The starting design is an antibody Fv that sits against a largely helical surface of 4-carboxymuconolactone decarboxylase.

Target: MIEYPENYLTFQEMFPELIQAHEHAGTLARNVGPIDVKTGHLIQLAACVALRSEGGAHSHARRAIAAGASSEEIYHMIALLVDTVGFSTAAAAFSWMNDIIGTNL

Starting design: VH: DVQLVESGGGLVQPGGSRKLSCAASGFTLGYNDMHWVRQAPEKGLEWVAYINTGSTQIYYADTVKGRFTISRDNPKNTLFLQMTSLRSEDTAMYYCARLYDGDFIPLFYVDVWGAGTTVTVSS VL: DIQLTQSPASLAVSLGQRVTISCRASESVNAFRFDYLQWYQQKPGQPPKLLIYAASHLQSGVPARFSGSGSGTDFSLNIHPVEEDDIAMYFCQQSLNLRLTFGGGTKLEIK

Computed backbone of the complex, before any changes:
């Protein structure tokens, strides 16, 4: 089994400036327009689900919740995606989010 | 060299006001969420406030809410804490702290602390 | 709020010995495959310095004699072998959410 957290940490250690530049671009994008922090992260979360990026999905879900997104909003976003990205992709995302019961992010 | 340097502390009377500054060097402040954390003499650490990069998401500890205001001036690479209605229990070393928050993995934690500036509230 | 309880409050050990400091969270700090628990070192008159993030990951530049372990609610910081430079206050900190909380701290002294 590939441990996704260690792979991302290793990649970041190998190419720290590249990853930093990528994350800076994300910060700029989130700040250039009127979409609020919660909605912006829900949008990025949905894109990560479509790309099957578990690490990205976890990161944006955490930040959406920190900005006030409820569990119901997270699961509703997944349900909205079934028609768009297919059931198997939505089911993977549902699995990724299921373990976040009662977290106080 | 990544550094955070606080200033603006000092002695103040109860009920008084102070504005703390935190100057960042070696990195662009505007790319990181920031915290203020304080430490009373001979005591533990207490989180005070959080501000995101765009100043659109701000949280305060209950002990300071309504009295303290966190703000930032990203073009000047500076973070602020405006303190009003100061009480003796606000006496502490005040640290600004940089939050690491990854886009590709769900890690976040304070990775850089400033040198600290002391606020003493004494009659 | 997630409360963090550290033990012991202080200890004194001889150079070269092993130190284990415990931190217990009032609720799990695990989410999204990570334990959101950090360890910081604070030497007298200095700001805190990050040692360990995400329970067990060593920060760049921190000596390998420091290590972290545990998951969920129970965590440990291990120092072996203890050196003179390790005289400091050590504290754990959770970052499961943006409202950070800290352990009460552990003072390490050398006999």
């Amino acid at each position: 089994m590939i441990e996704y957290p260690e792979n991302y940490l290793t990649f970041q250690e190998m190419f720290p400036e590249l990853i930093q530049a990528h994350e800076h671009a994300g910060t700029l994008a989130r700040n250039v327009g009127p979409i609020d922090v919660k909605t912006g992260h829900l949008i990025q979360l949905a894109a990560c689900v479509a790309l099957r990026s578990e690490g990205g999905a976890h990161s944006h879900a955490r930040r959406a919740i920190a900005a006030g997104a409820s569990s119901e909003e997270i699961y509703h976003m997944i349900a909205l995606l079934v028609d768009t990205v297919g059931f198997s992709t939505a089911a993977a995302a549902f699995s990724w989010m299921n373990d976040i019961i009662g977290t106080n992010l | 060299d990544v550094q955070l340097v606080e200033s603006g502390g000092g002695l103040v009377q109860p009920g008084g006001s102070r504005k703390l500054s935190c100057a960042a060097s070696g990195f662009t402040l505007g790319y990181n969420d920031m915290h203020w954390v304080r430490q009373a003499p001979e005591k533990g650490l207490e989180w005070v406030a959080y501000i995101n990069t765009g100043s659109t998401q701000i949280y305060y500890a209950d002990t300071v809410k309504g009295r303290f205001t966190i703000s930032r001036d990203n073009p000047k690479n500076t973070l602020f804490l405006q303190m009003t209605s100061l009480r003796s229990e606000d006496t502490a070393m005040y640290y600004c702290a940089r939050l690491y928050d990854g886009d590709f993995i769900p890690l976040f934690y304070v990775d850089v602390w400033g040198a600290g500036t002391t606020v003493t509230v004494s009659s | 709020d997630i409360q963090l309880t550290q033990s012991p409050a202080s200890l004194a050990v001889s150079l070269g010995q092993r130190v284990t400091i415990s931190c217990r969270a009032s609720e799990s700090v695990n989410a999204f495959r990570f334990d959101y628990l950090q360890w910081y070192q604070q030497k007298p008159g200095q700001p805190p310095k990050l040692l360990i993030y995400a329970a067990s990951h060593l920060q760049s530049g921190v000596p390998a004699r420091f290590s972290g372990s545990g998951s969920g609610t129970d965590f440990s910081l291990n120092i072996h072998p203890v050196e003179e430079d390790d005289i400091a206050m050590y504290f754990c900190q959770q970052s499961l959410n943006l409202r950070l909380t800290f352990g009460g701290g552990t003072k390490l002294e050398i006999k």

Structures are computed, and every effect on binding is a prediction from a model's rating of the interface. Numbering is sequential along each chain; antibody residues are marked VH or VL, and all others are the target's.

In CDR-H3, VH D101 pairs with target R62 and R63, VH D103 with R30 and R63, and VH F104, I105 and P106 make nonpolar contacts. VH Y31 and CDR-H2 lie near target T27 and A66, while VL F32 rests against H58, R62, I100 and L105. The starting design is the first running best.

What does VH G102H+P106D do?

Result: Predicted binding is essentially unchanged, so neither mutation is kept. VH H102 reaches target Y8 but loses the backbone hydrogen bond to R63. VH D106 hydrogen-bonds to H58 and pairs with R62. The antibody shifts and VH Y31 leaves H24 and L28, so gains and losses may cancel.

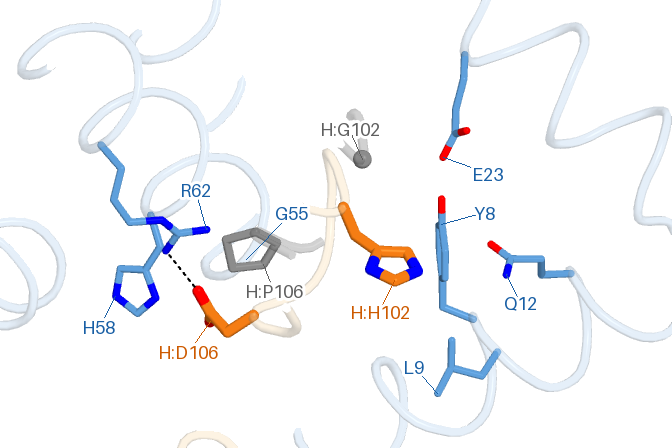
VH G102H+P106D near target Y8, H58 and R62, with old side chains gray, new ones orange and target residues blue. The close-ups each come from a single predicted structure, whose polar contacts are dashed; some don't hold up in repeat predictions, and the text doesn't count them.

How does VH D101V + VL L96F fare?

Result: It is predicted to bind far worse. The model cannot place it reliably. Valine cannot reproduce VH D101's salt bridges to target R62 and R63, a plausible cause, though VL L96F also enlarges a side chain touching L105.

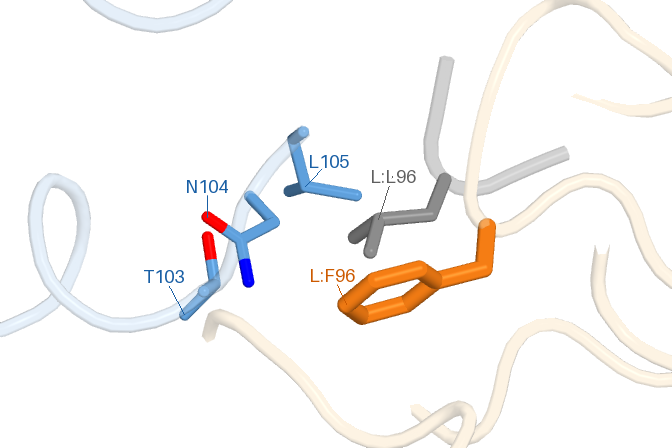
VL L96F beside target T103, N104 and L105.

What follows from VH D103S + VL N97T?

Result: Predicted binding is reduced. No dependable structure emerges. Serine lacks the charge that paired VH D103 with target R30 and R63, and threonine may miss VL N97's hydrogen bond to the N104 backbone.

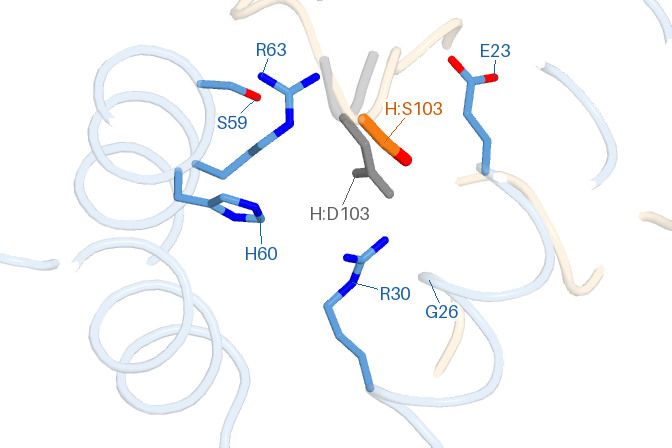
VH D103S with target E23, R30 and R63.

And VH Y31S + VL N97M?

Result: This mutant is inferior by the score. Its placement is uncertain. Serine removes the ring that lay against target H24, T27 and L28, while methionine lacks the hydrogen-bonding amide of VL N97. Either loss could matter.

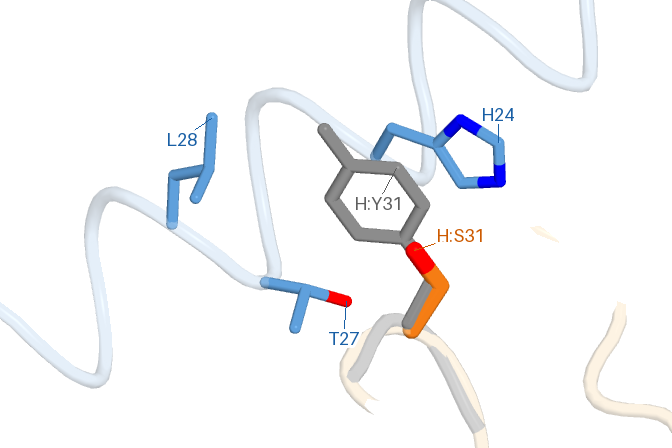
VH Y31S, overlaid on the earlier design's pose, by target H24, T27 and L28.

How does VH G54A+I58K+G102H compare?

Result: Predicted binding is improved, making this the running best. VH G54 only grazed target N31; with the antibody repositioned, VH A54 touches A67 and forms a backbone hydrogen bond with A66. VH H102 keeps the backbone bond to S59, position VH 58 stays off the target, and VH Y31 moves to R30. A closer CDR-H2 fit may help, but no mutation is isolated.

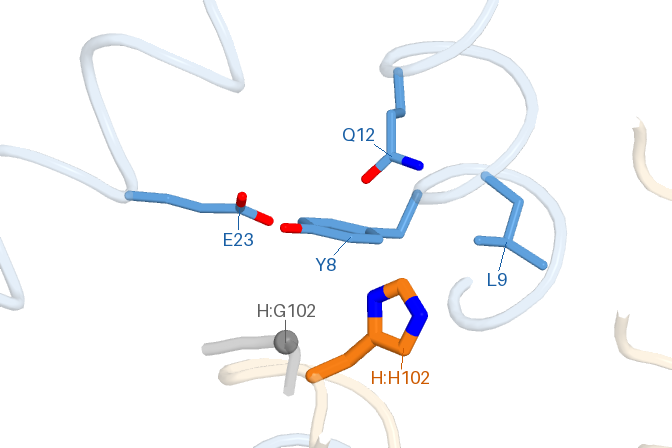
VH G102H among target Y8, L9, Q12 and E23.

What happens with VH P106D + VL N97Q?

Result: The pair is computed to be unfavorable. VH D106 replaces proline's contacts at target G55 and H58 with bonds to H58 and R62, but VH D33 loses its R62 salt bridge, suggesting that the acids compete. Neither VL N97 nor its replacement holds a lasting contact here.

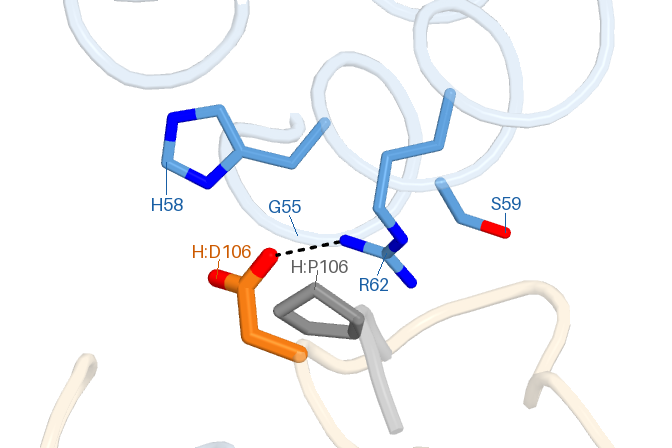
VH P106D near target G55, H58 and R62.

What is the effect of VH G30I+A54R?

Result: Predicted binding is sharply reduced. The complex cannot be modelled with confidence. VH G30 skimmed target V37 and VH A54 sat against A66 and A67, so larger side chains may crowd either spot.

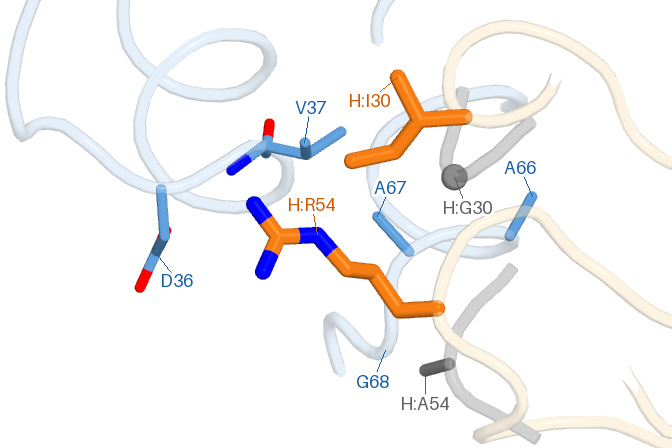
VH G30I+A54R beside target V37, A66 and A67.

Where does VL F32N+H57E land?

Result: It is predicted to bind worse. The VL F32 ring covered target H58, D99, I100 and L105, whereas asparagine merely brushes H58. VL E57 still touches L9 but replaces a hydrogen bond to E13 with a nearby like charge. Both changes look costly.

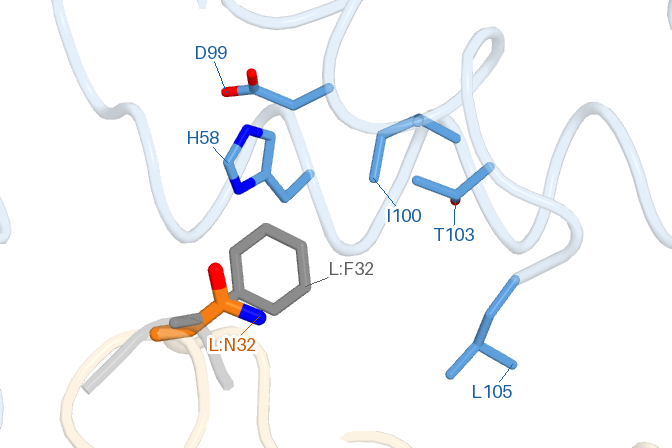
VL F32N with target H58, D99, I100 and L105.

What about VH A54F + VL L98S?

Result: The mutant is far inferior by the score. Its binding position is unresolved. Phenylalanine, like arginine, may be too bulky for alanine's place by target A66 and A67, although serine also removes the leucine that touched L105.

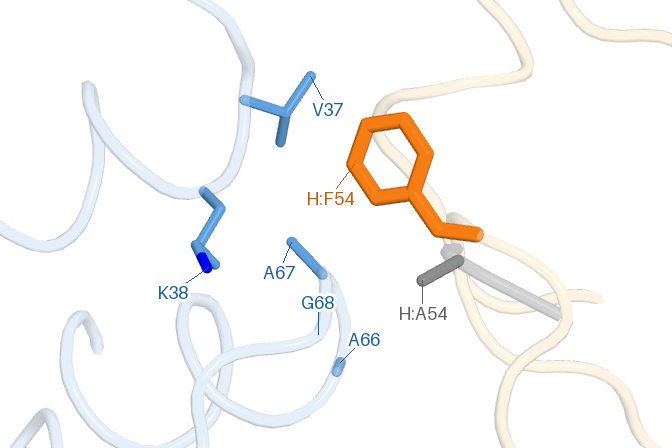
VH A54F, superposed on the earlier design's pose, near target A66, A67 and G68.

How does VH D103V + VL F32E turn out?

Result: It is computed to be strongly unfavorable. With no trustworthy structure, only the old contacts offer clues: valine cannot pair with target R30 and R63, and glutamate puts a negative charge where a ring met I100, L105 and acidic D99.

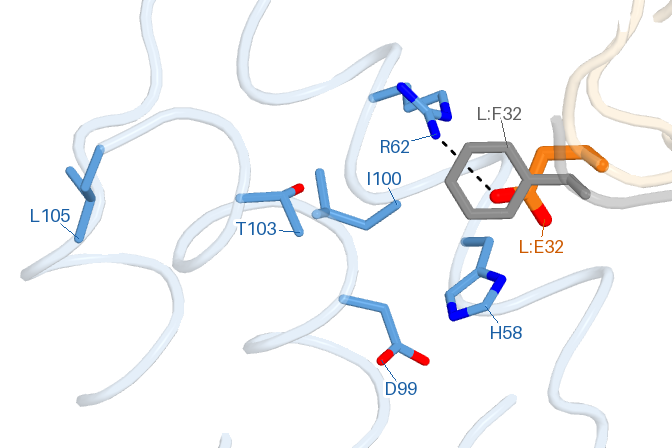
VL F32E by target H58, D99, I100 and L105.

What does VH Y59W + VL F32E do?

Result: Predicted binding is reduced. VL E32 hydrogen-bonds to target H58 but gives up D99, I100 and L105, and VH F104 loses its backbone bond with G56. Neither ring at VH 59 engages the target consistently, so losing VL F32 is the likelier cause.

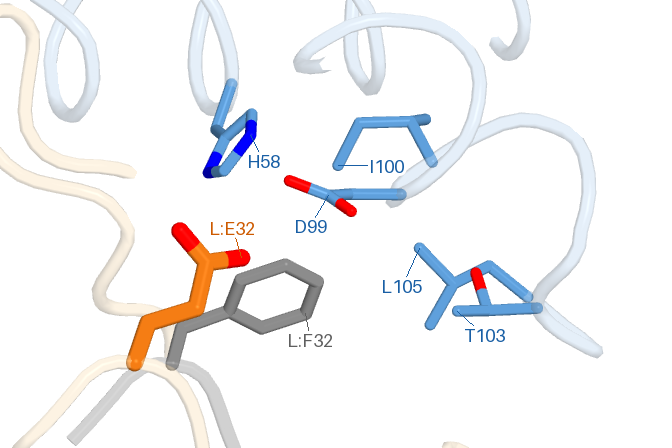
VL F32E alongside target H58, I100 and L105.

How does VH F108Y + VL A31R fare?

Result: It is superior by the score and becomes the running best. VL A31 had no persistent contact, but the long arginine hydrogen-bonds to target T103 and the D99 backbone. VH Y108 keeps the ring against R62 while losing L105. The arginine's reach may explain the gain, though it is not tested alone.

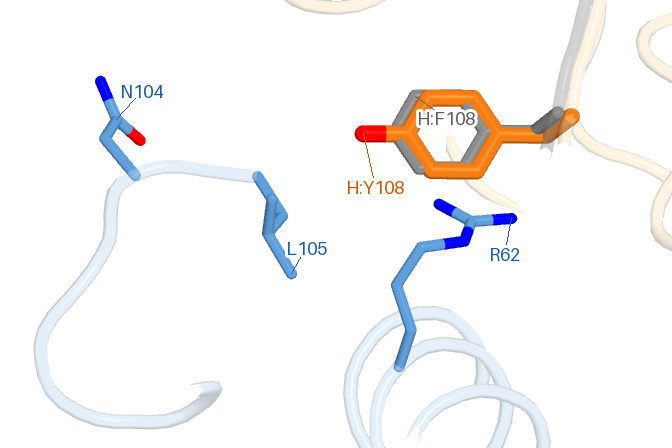
VH F108Y next to target R62, N104 and L105.

What comes of VH P106D + VL R33D?

Result: Predicted binding is about the same, and the running best stays. VH D106 again bonds to target H58 and R62 where proline touched G55 and H58, and VH D33 again loses R62, apparently a swap of salt bridges. VL D33 touches P5 as arginine did, so positive charge seems dispensable there.

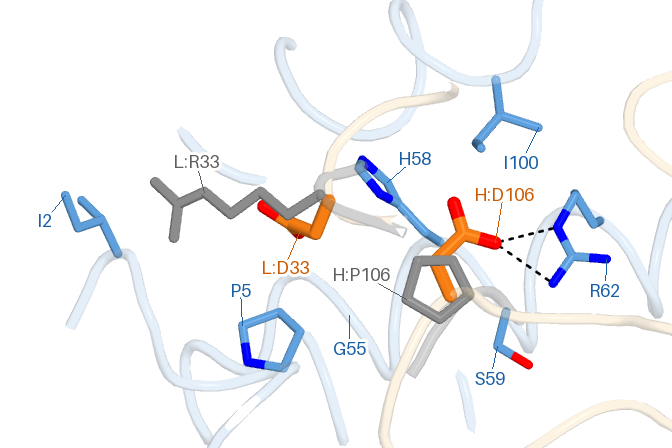
VH P106D + VL R33D with target P5, H58 and R62.

What is the outcome of VH Y59H+D101Q+F104M?

Result: The trio is predicted to bind worse. Neutral VH Q101 stays against target R63 but loses the R62 salt bridge. VH M104 keeps Y8 but loses H22 and the backbone bond with G56. Position VH 59 had only a marginal contact with L105, which points toward the CDR-H3 changes.

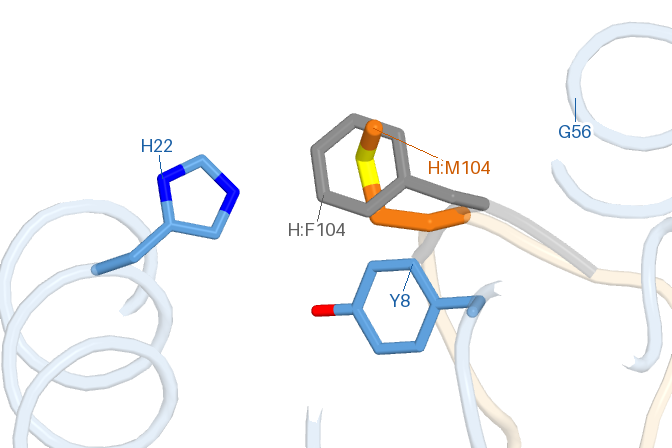
VH F104M among target Y8, H22 and G56.

How does VH N52S + VL F34L compare?

Result: The pair is computed to be favorable and is carried forward as the running best. The smaller VH S52 preserves asparagine's hydrogen bond to the target A66 backbone, and VL L34 touches P5 where phenylalanine touched L9. VH H102 gains a hydrogen bond to Q12, and VH Y31 replaces VH T28 in bonding to N31. These rearrangements do not clearly explain the gain.

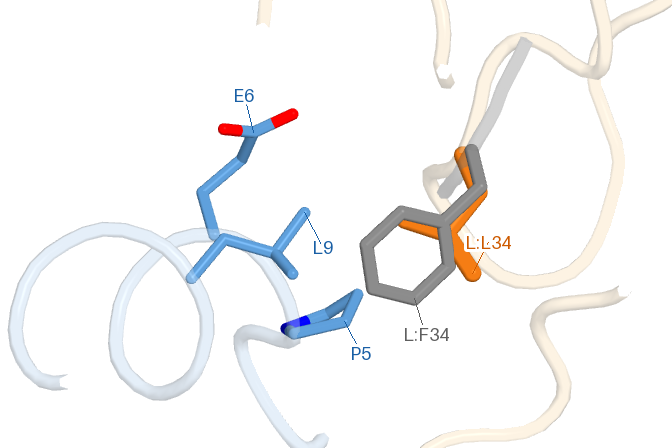
VL F34L near target P5, E6 and L9.

What happens with VH S52F+T56Y + VL L58Y?

Result: Predicted binding is greatly reduced. VH F52 touches target A66, but its side chain cannot hydrogen-bond. VH Y56 loses threonine's light contacts around A66, and VL Y58, like leucine, only grazes E13. VH Y31 loses its bonds to R30 and N31, suggesting that bulk in CDR-H2 disturbs the neighboring loop.

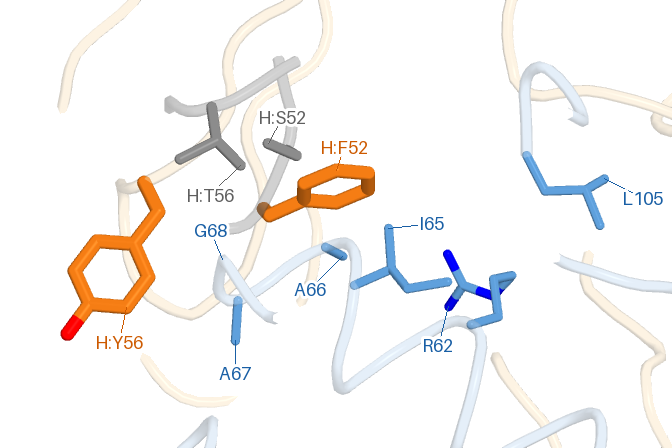
VH S52F+T56Y beside target I65, A66 and A67.

The overall best carries VH N52S+G54A+I58K+G102H+F108Y and VL A31R+F34L. It has a confidently modelled interface and is predicted to bind far better than the starting design.

Final design: VH: DVQLVESGGGLVQPGGSRKLSCAASGFTLGYNDMHWVRQAPEKGLEWVAYISTASTQKYYADTVKGRFTISRDNPKNTLFLQMTSLRSEDTAMYYCARLYDHDFIPLYYVDVWGAGTTVTVSS VL: DIQLTQSPASLAVSLGQRVTISCRASESVNRFRLDYLQWYQQKPGQPPKLLIYAASHLQSGVPARFSGSGSGTDFSLNIHPVEEDDIAMYFCQQSLNLRLTFGGGTKLEIK

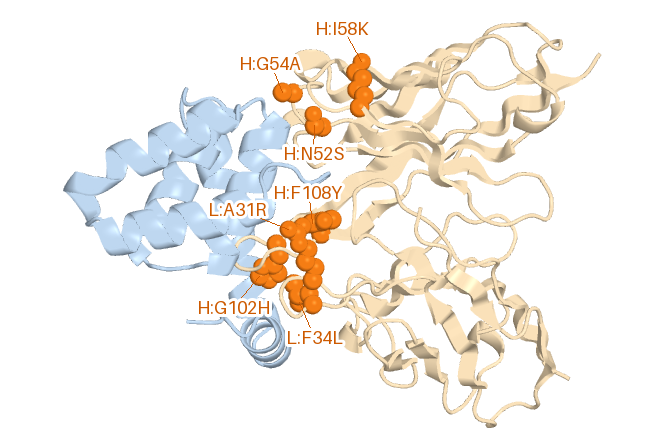
The whole final complex, with the target pale blue, the antibody pale orange and side chains that differ from the start as orange spheres.

Although every mutant combines changes, the predictions favor a consistent pattern. Target R30, R62 and R63 call for acids at VH D101 and D103, joined by VH D33; another at VH 106 shows no net benefit. Rings suit VH F104 against Y8 and H22, VH Y31 against R30 and N31, VH Y108 against R62, and VL F32 against H58 and I100. Nonpolar VH I105 and VL L34 cover the patch around P5.

The predictions also favor small residues at VH 52 and 54, close enough to bond with the target A66 backbone, and hydrogen-bonding side chains at VH H102 and VL R31 that reach Q12 and the D99 backbone. They argue against bulk beside A66 and A67, neutralizing the CDR-H3 acids, a polar replacement for VL F32, and an acid at VL 57 facing target E13.